A minibinder for the Brassica protein BnaA07g04470D

The starting design was a 69-residue minibinder that laid its first and third helices against a mostly helical surface of the Brassica protein BnaA07g04470D. None of these binders was made or tested, so all structures and binding effects are predictions.

The target sequence: MGSRANRVGERWNLMGYEEKSSVIQEEIKRVSKLPSNSVYAVHRLKVLNKINELLSVQRTLSQEKELELLFTQLSL

The starting binder: NKRPPRPGLSIYENYVMDQADDIEEWAEKRGGADAERILRRVAEIRKNIKSPDSLRAADELGLEVDALQ

Predicted complex (target, then binder):
């Protein structure tokens, strides 16, 4: 089924590493400017940091699918 | 980081559940009608943990909690 989530996942899969890293780094910058007690910011940063971690390593097929899902759900 | 990963859940689902746990803890300390409303939404997120929108829902709830702080 062609959902919005599928289109975001398709975009992610077409991006090279440098573009993926740039998009994630820009979001980290935005979220890092939020108050330190922000519940939204704390948890969103955890997800973003996990995405960065996965981007920096060799991944299994299962990890590739999890990475795509994490990105899709952040709606970047 | 506060809590061990829950077995049987994906990486994504564990992050959603961790957010739900933190928001629940916040609401329990705050109390009152706002807290009760937030707790009902936490329960809905947990019920729908397998939904492809659960992380977005948790993010949106976190923003609402921030507005109450």
């Amino acid at each position: 089924m062609g959902s919005r989530a599928n289109r975001v996942g398709e975009r992610w899969n077409l991006m090279g590493y440098e573009e993926k890293s740039s998009v994630i780094q820009e979001e980290i910058k935005r979220v890092s400017k939020l108050p330190s007690n922000s519940v939204y910011a704390v948890h969103r940063l955890k997800v973003l940091n996990k995405i960065n971690e996965l981007l920096s390593v060799q991944r299994t097929l299962s990890q590739e699918k999890e990475l795509e899902l994490l990105f899709t759900q952040l709606s970047l | 980081n506060k809590r061990p990963p829950r077995p049987g859940l994906s990486i994504y689902e564990n992050y959603v559940m961790d957010q739900a746990d933190d928001i629940e803890e916040w609401a329990e300390k705050r109390g009152g009608a706002d807290a009760e409303r937030i707790l009902r939404r936490v329960a809905e997120i947990r019920k729908n943990i397998k939904s492809p929108d659960s992380l977005r829902a948790a993010d949106e709830l976190g923003l609402e909690v921030d507005a109450l702080q």

On the binder's first helix, Ile11, Tyr12 and Tyr15 covered a target patch that included Val47, Lys50, Leu69 and Leu70, while Gln19 and Asp22 met the target's His43. On the third helix, Leu55 rested against target Val47 and Gln73, Asp59 formed a salt bridge with target Arg44, and Asp66 hydrogen-bonded to the target's Ser38 and the backbone of its Val39 and Tyr40. This design was the first template, meaning the best design so far, from which a variant was made.

The first variant changed Asp53 to Asn and was predicted to strengthen binding. Either side chain only grazed target Gln73 from a binder loop, although binder Asp18 gained a contact with target His43. Removing a negative charge may have helped, but the contacts offered no clear explanation. This variant became the template.

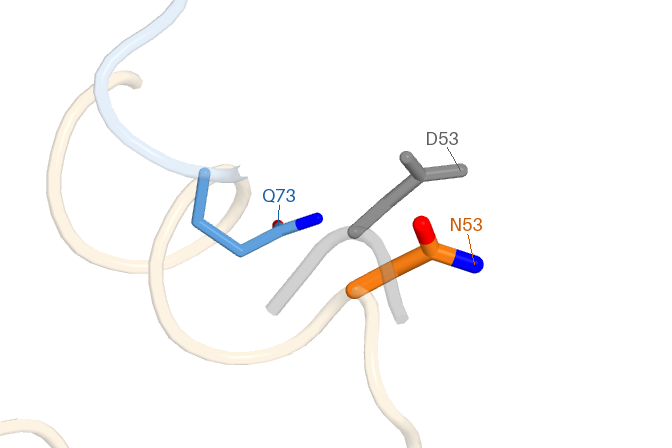
Asp53 to Asn near target Gln73, with the old side chain gray, the new one orange and the target's residues blue. In every panel, a dashed line is a polar contact in that particular model; only those that persist from model to model count as bonds in the text.

Changing Tyr15 to Asp and Asp59 to Ile was predicted to weaken binding greatly. The aromatic ring had lain across target Lys46, Val47, Lys50 and Leu70, a surface the short aspartate scarcely reached. Isoleucine still touched target Tyr40 but could not pair with its Arg44. Either loss could have mattered, and both replacements were dropped.

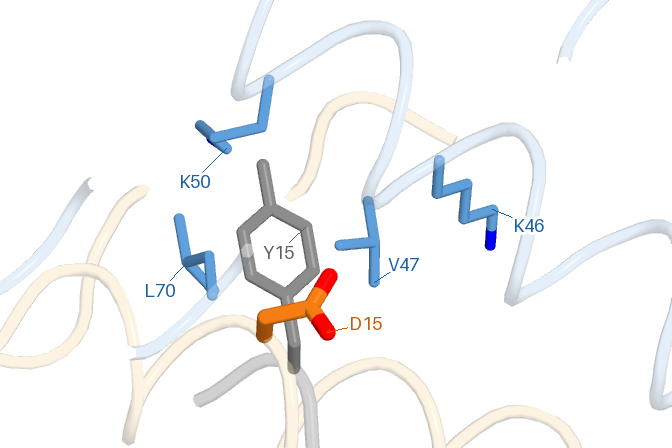
Tyr15 to Asp, with target Lys46, Val47, Lys50 and Leu70.

Pro5 to Lys together with Gln19 to Tyr was predicted to be neutral. Loop position 5 made no lasting contact. The tyrosine reached target Val39 as well as His43, but binder Ile23 left that valine, and binder Asp18 lost its salt bridge to target Lys46, perhaps an even trade. The template stood.

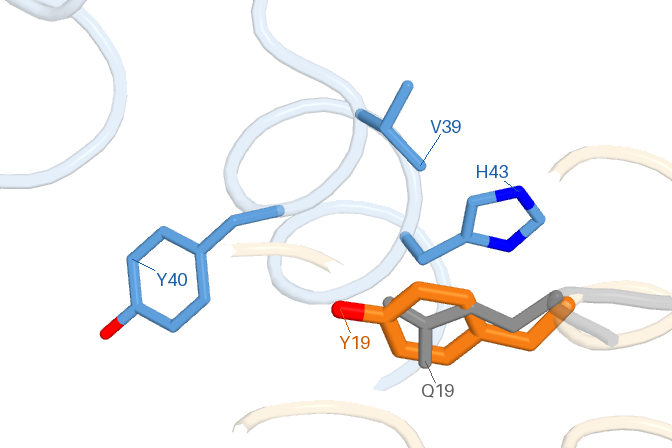
Gln19 to Tyr beside target Val39, Tyr40 and His43.

For Arg40 to Lys, binding was expected to stay about the same. Neither side chain engaged the target from the binder's second helix, and the charge was preserved. The replacement was not kept.

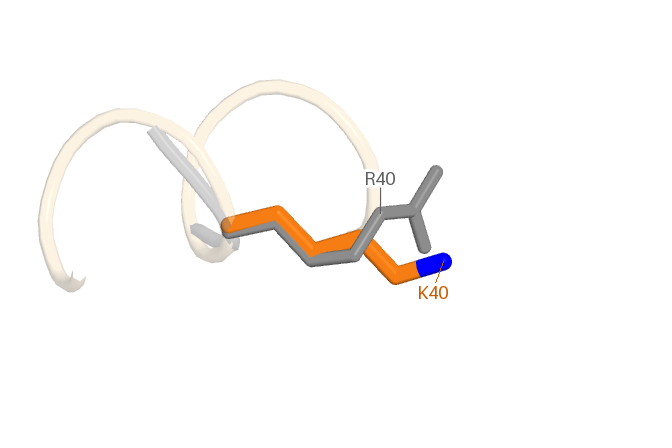
Arg40 to Lys, with no target residue close enough to draw.

The variant with Ser54 to Ala and Asp66 to Gly was expected to be a much weaker binder and was discarded. The serine had merely brushed target Gln73, whereas glycine gave up the aspartate's hydrogen bonds to target Ser38, Val39 and Tyr40. A carboxylate suits exposed backbone NH groups at the start of a helix, making its loss the likelier cause.

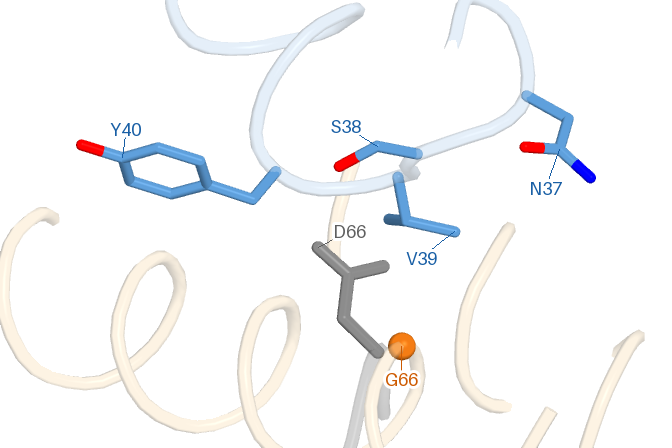
Asp66 to Gly opposite target Asn37, Ser38, Val39 and Tyr40.

Leu55 to Gly with Asp66 to Leu was predicted to be strongly deleterious, so the template remained. The binder could not be placed reliably, leaving its new contacts unknown. Chemically, glycine removed a nonpolar side chain that had met target Val47, and leucine could not accept the aspartate's hydrogen bonds.

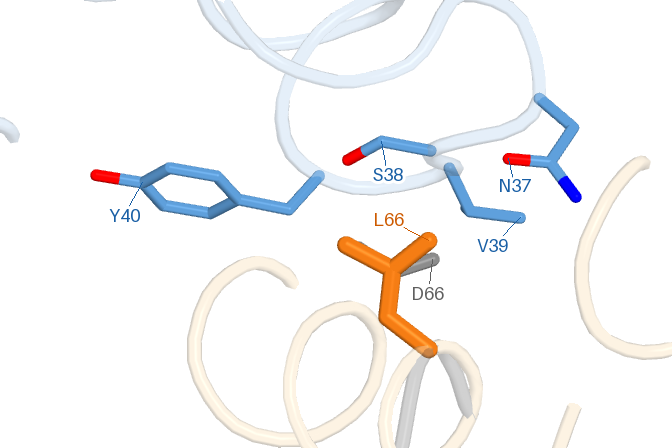
Asp66 to Leu, laid onto the earlier pose, near target Ser38, Val39 and Tyr40.

On its own, Tyr15 to Asp was predicted to weaken binding sharply and was rejected. The aspartate made a salt bridge with target Lys50, but the ring's packing against target Lys46, Val47 and Leu70 disappeared, as did binder Asp18's salt bridge. A new charge pair apparently could not replace broad aromatic coverage.

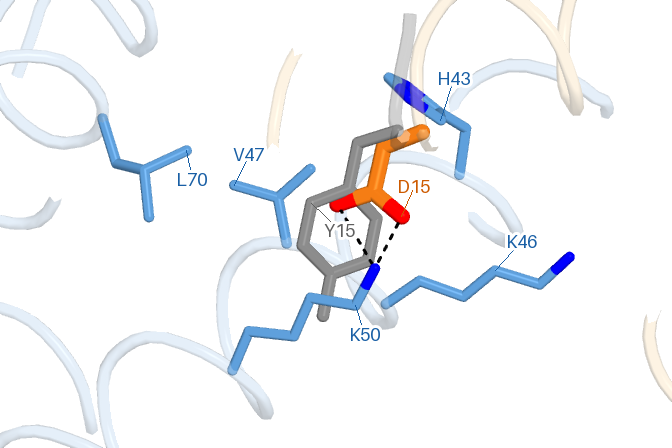
Tyr15 to Asp among target His43, Lys46, Val47, Lys50 and Leu70.

Next came Arg56 to Thr and Asp66 to His, a pair predicted to be highly deleterious. No trustworthy pose emerged to explain it. Bulkier and usually uncharged, histidine was plausibly a poor substitute for the carboxylate, though the threonine may have contributed. Neither was retained.

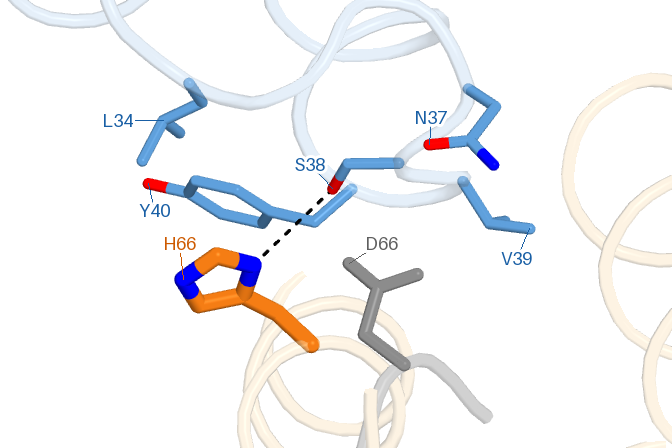
Asp66 to His, with target Leu34, Ser38, Val39 and Tyr40.

At the binder's C-terminus, Gln69 to Lys was predicted to be neutral. Both residues hydrogen-bonded to the backbone of target Asn37, suggesting that either donor would serve. The template kept its glutamine.

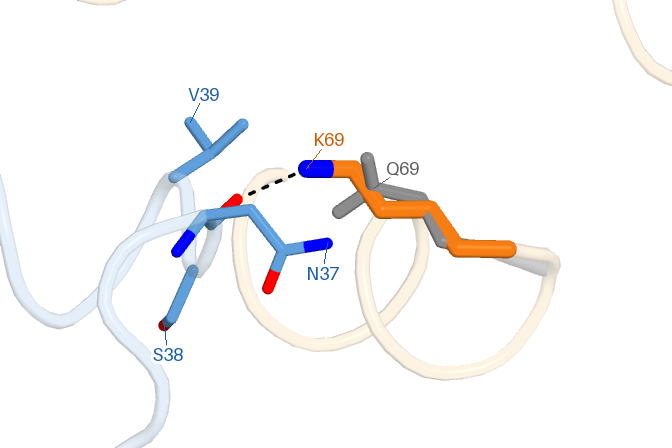
Gln69 to Lys near target Asn37, Ser38 and Val39.

Little change in binding was predicted for Ser10 to Pro with Arg56 to His, and neither was adopted. Loop position 10 still only skimmed target Glu66. Histidine removed a close approach of like charges with target Arg4 and hydrogen-bonded to target Gln73 and Ser75, but binder Tyr12 lost some packing, possibly offsetting those gains.

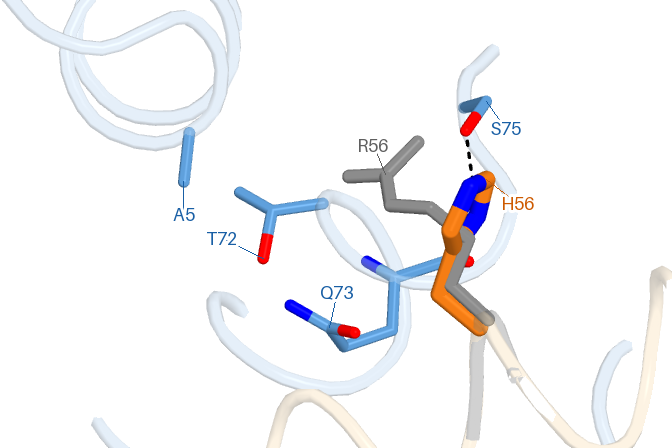
Arg56 to His among target Ala5, Thr72, Gln73 and Ser75.

Asn1 to Lys was expected to leave binding essentially unchanged and was not carried forward. The binder's N-terminus hardly reached target Lys46 in either form. Binder Asp18 lost its salt bridge to that lysine, which suggested the bridge was dispensable.

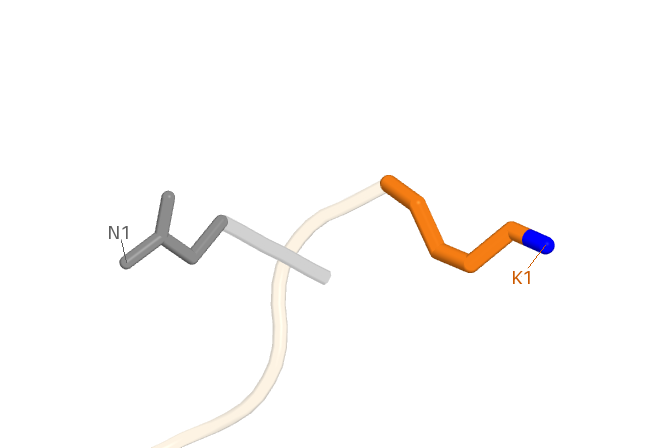
Asn1 to Lys, with the old binder laid onto the new pose and no target residue near enough to draw.

Combining Gln19 to Tyr with Asp66 to Ala was predicted to weaken binding severely. The binder sat differently, with the tyrosine on target Tyr40 and the alanine on target Pro35. Since this tyrosine had been tolerated earlier, the missing aspartate hydrogen bonds probably allowed the shift. The template was unchanged.

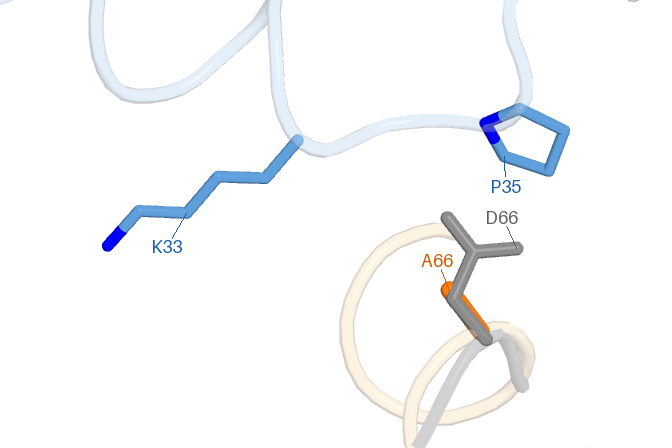
Asp66 to Ala, with the old binder laid onto the new pose, near target Lys33 and Pro35.

The variant with Tyr12 to Met and Gln19 to Tyr was expected to be a stronger binder. Methionine kept the packing against target Leu69, Leu70 and Gln73, though a backbone hydrogen bond to target Glu66 was lost. The new tyrosine spanned target Val39 and His43, and binder Leu55 gained a backbone hydrogen bond to target Gln73. Flexible, nonpolar methionine may have fitted the leucines better, but it was never tried alone. Both replacements joined Asn53 in the template.

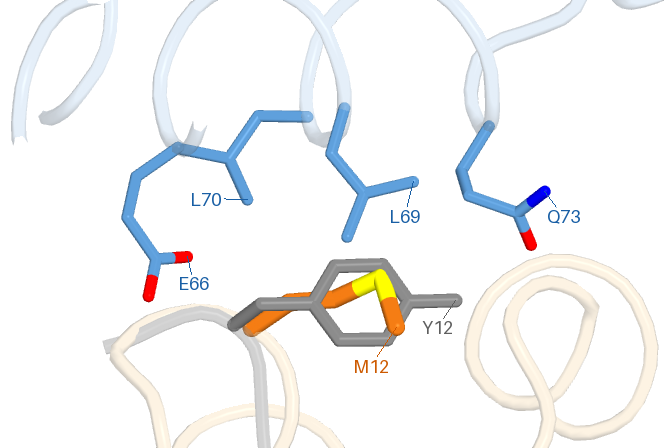
Tyr12 to Met against target Glu66, Leu69, Leu70 and Gln73.

On this template, Arg56 to Ser with Leu63 to Glu was predicted to be neutral and was set aside. Serine exchanged a hydrogen bond to target Ser75 for further bonding with target Gln73, while glutamate leaned on target Tyr40 as leucine had. Both third-helix positions seemed accommodating.

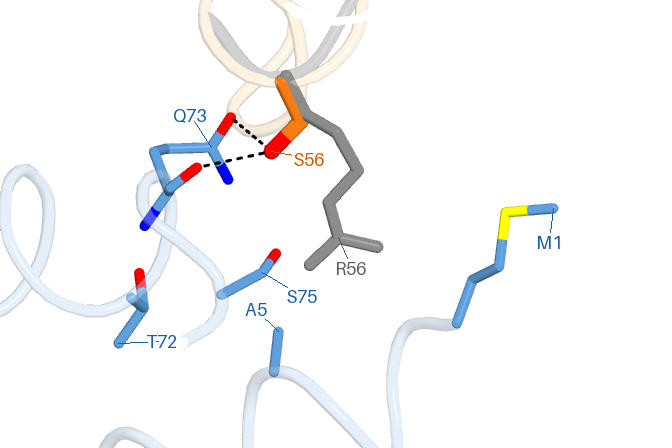
Arg56 to Ser, with target Met1, Ala5, Thr72, Gln73 and Ser75.

A far weaker binder was expected from Ser54 to Asp with Asp66 to Tyr. Position 54 stayed at the fringe. The tyrosine lay against target Pro35 and Ser38 without the aspartate's hydrogen bonds, and binder Ile11, Met12 and Tyr15 each lost some packing. The bulky ring may have unsettled the wider interface, and the pair was discarded.

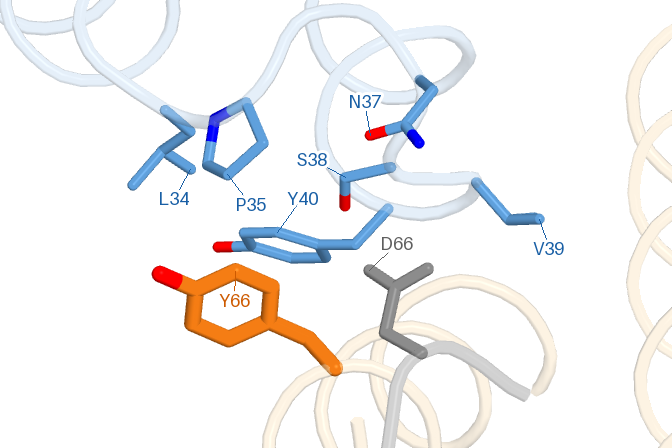
Asp66 to Tyr beside target Pro35, Ser38, Val39 and Tyr40.

Asp22 to Asn with Asp59 to Asn was predicted to be deleterious and was not kept. Binder residue 22 still hydrogen-bonded to target His43, while residue 59 stayed on target Tyr40 but lost the salt bridge to target Arg44. That loss was the most visible candidate, and new polar contacts elsewhere evidently did not compensate.

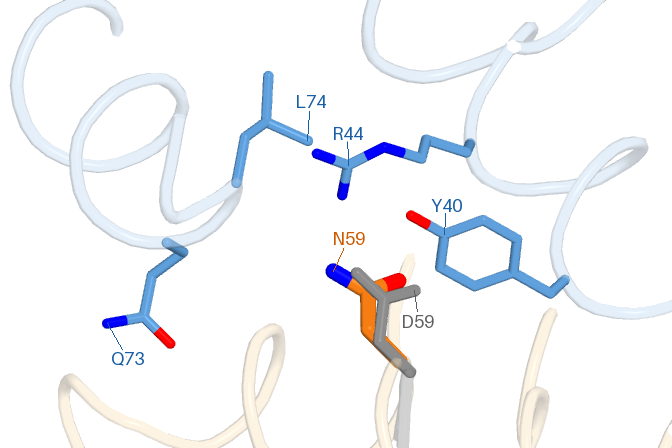
Asp59 to Asn near target Tyr40, Arg44, Gln73 and Leu74.

Changing Pro4 to His and Asp34 to Ala was predicted to have little effect on binding. These positions, in a binder loop and the second helix, had no persistent target contact before or after. The template stayed as it was.

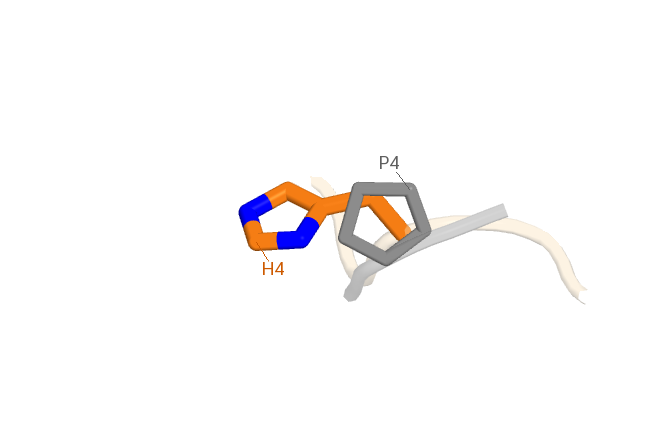
Pro4 to His, with no target residue within drawing range.

Tyr19 to Thr with Asn53 to Lys was predicted to weaken binding greatly and was rejected. Threonine hydrogen-bonded to target His43 but no longer covered its Val39. Lysine only grazed target Gln73, to which binder Leu55 and Arg56 lost their backbone hydrogen bonds. The smaller side chain, the added charge or both could have been responsible.

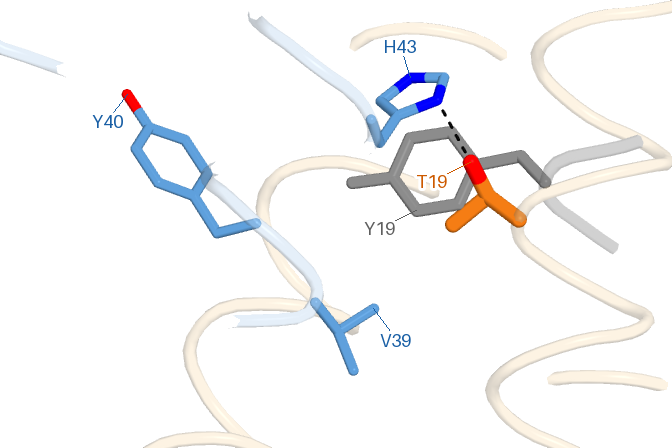
Tyr19 to Thr beside target Val39, Tyr40 and His43.

The best design overall carried Asp53 to Asn, Tyr12 to Met and Gln19 to Tyr. Its interface was modelled with confidence, and it was expected to be a much stronger binder than the starting design.

Its sequence: NKRPPRPGLSIMENYVMDYADDIEEWAEKRGGADAERILRRVAEIRKNIKSPNSLRAADELGLEVDALQ

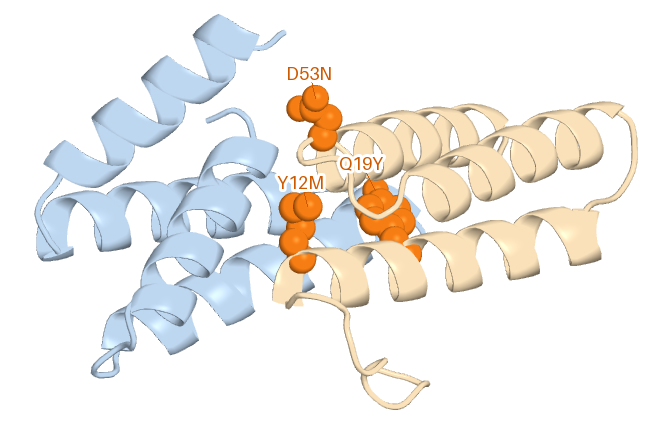
The final complex, with the target pale blue, the binder pale orange and the side chains changed from the start as orange spheres.

Against this target, the predictions favored broad packing from the binder's first helix. That meant an aromatic ring at position 15 over target Val47 and Lys50, and the combination of methionine at 12 on target Leu69 and Leu70 with tyrosine at 19 across target Val39 and His43. In the binder's loop, neutral asparagine was preferred to aspartate at 53, while positions 56, 63 and 69 tolerated some change.

On the third helix, the predictions favored two well-placed acids: aspartate at 59 to pair with target Arg44, and aspartate at 66 to meet the target's Ser38 and the backbone of its Val39 and Tyr40. Neither was replaced alone, but every variant lacking either was expected to bind more weakly, and always much more weakly without Asp66. The changes to avoid, by these predictions, were giving up those carboxylates and trading the ring at binder position 15 for a short, charged side chain.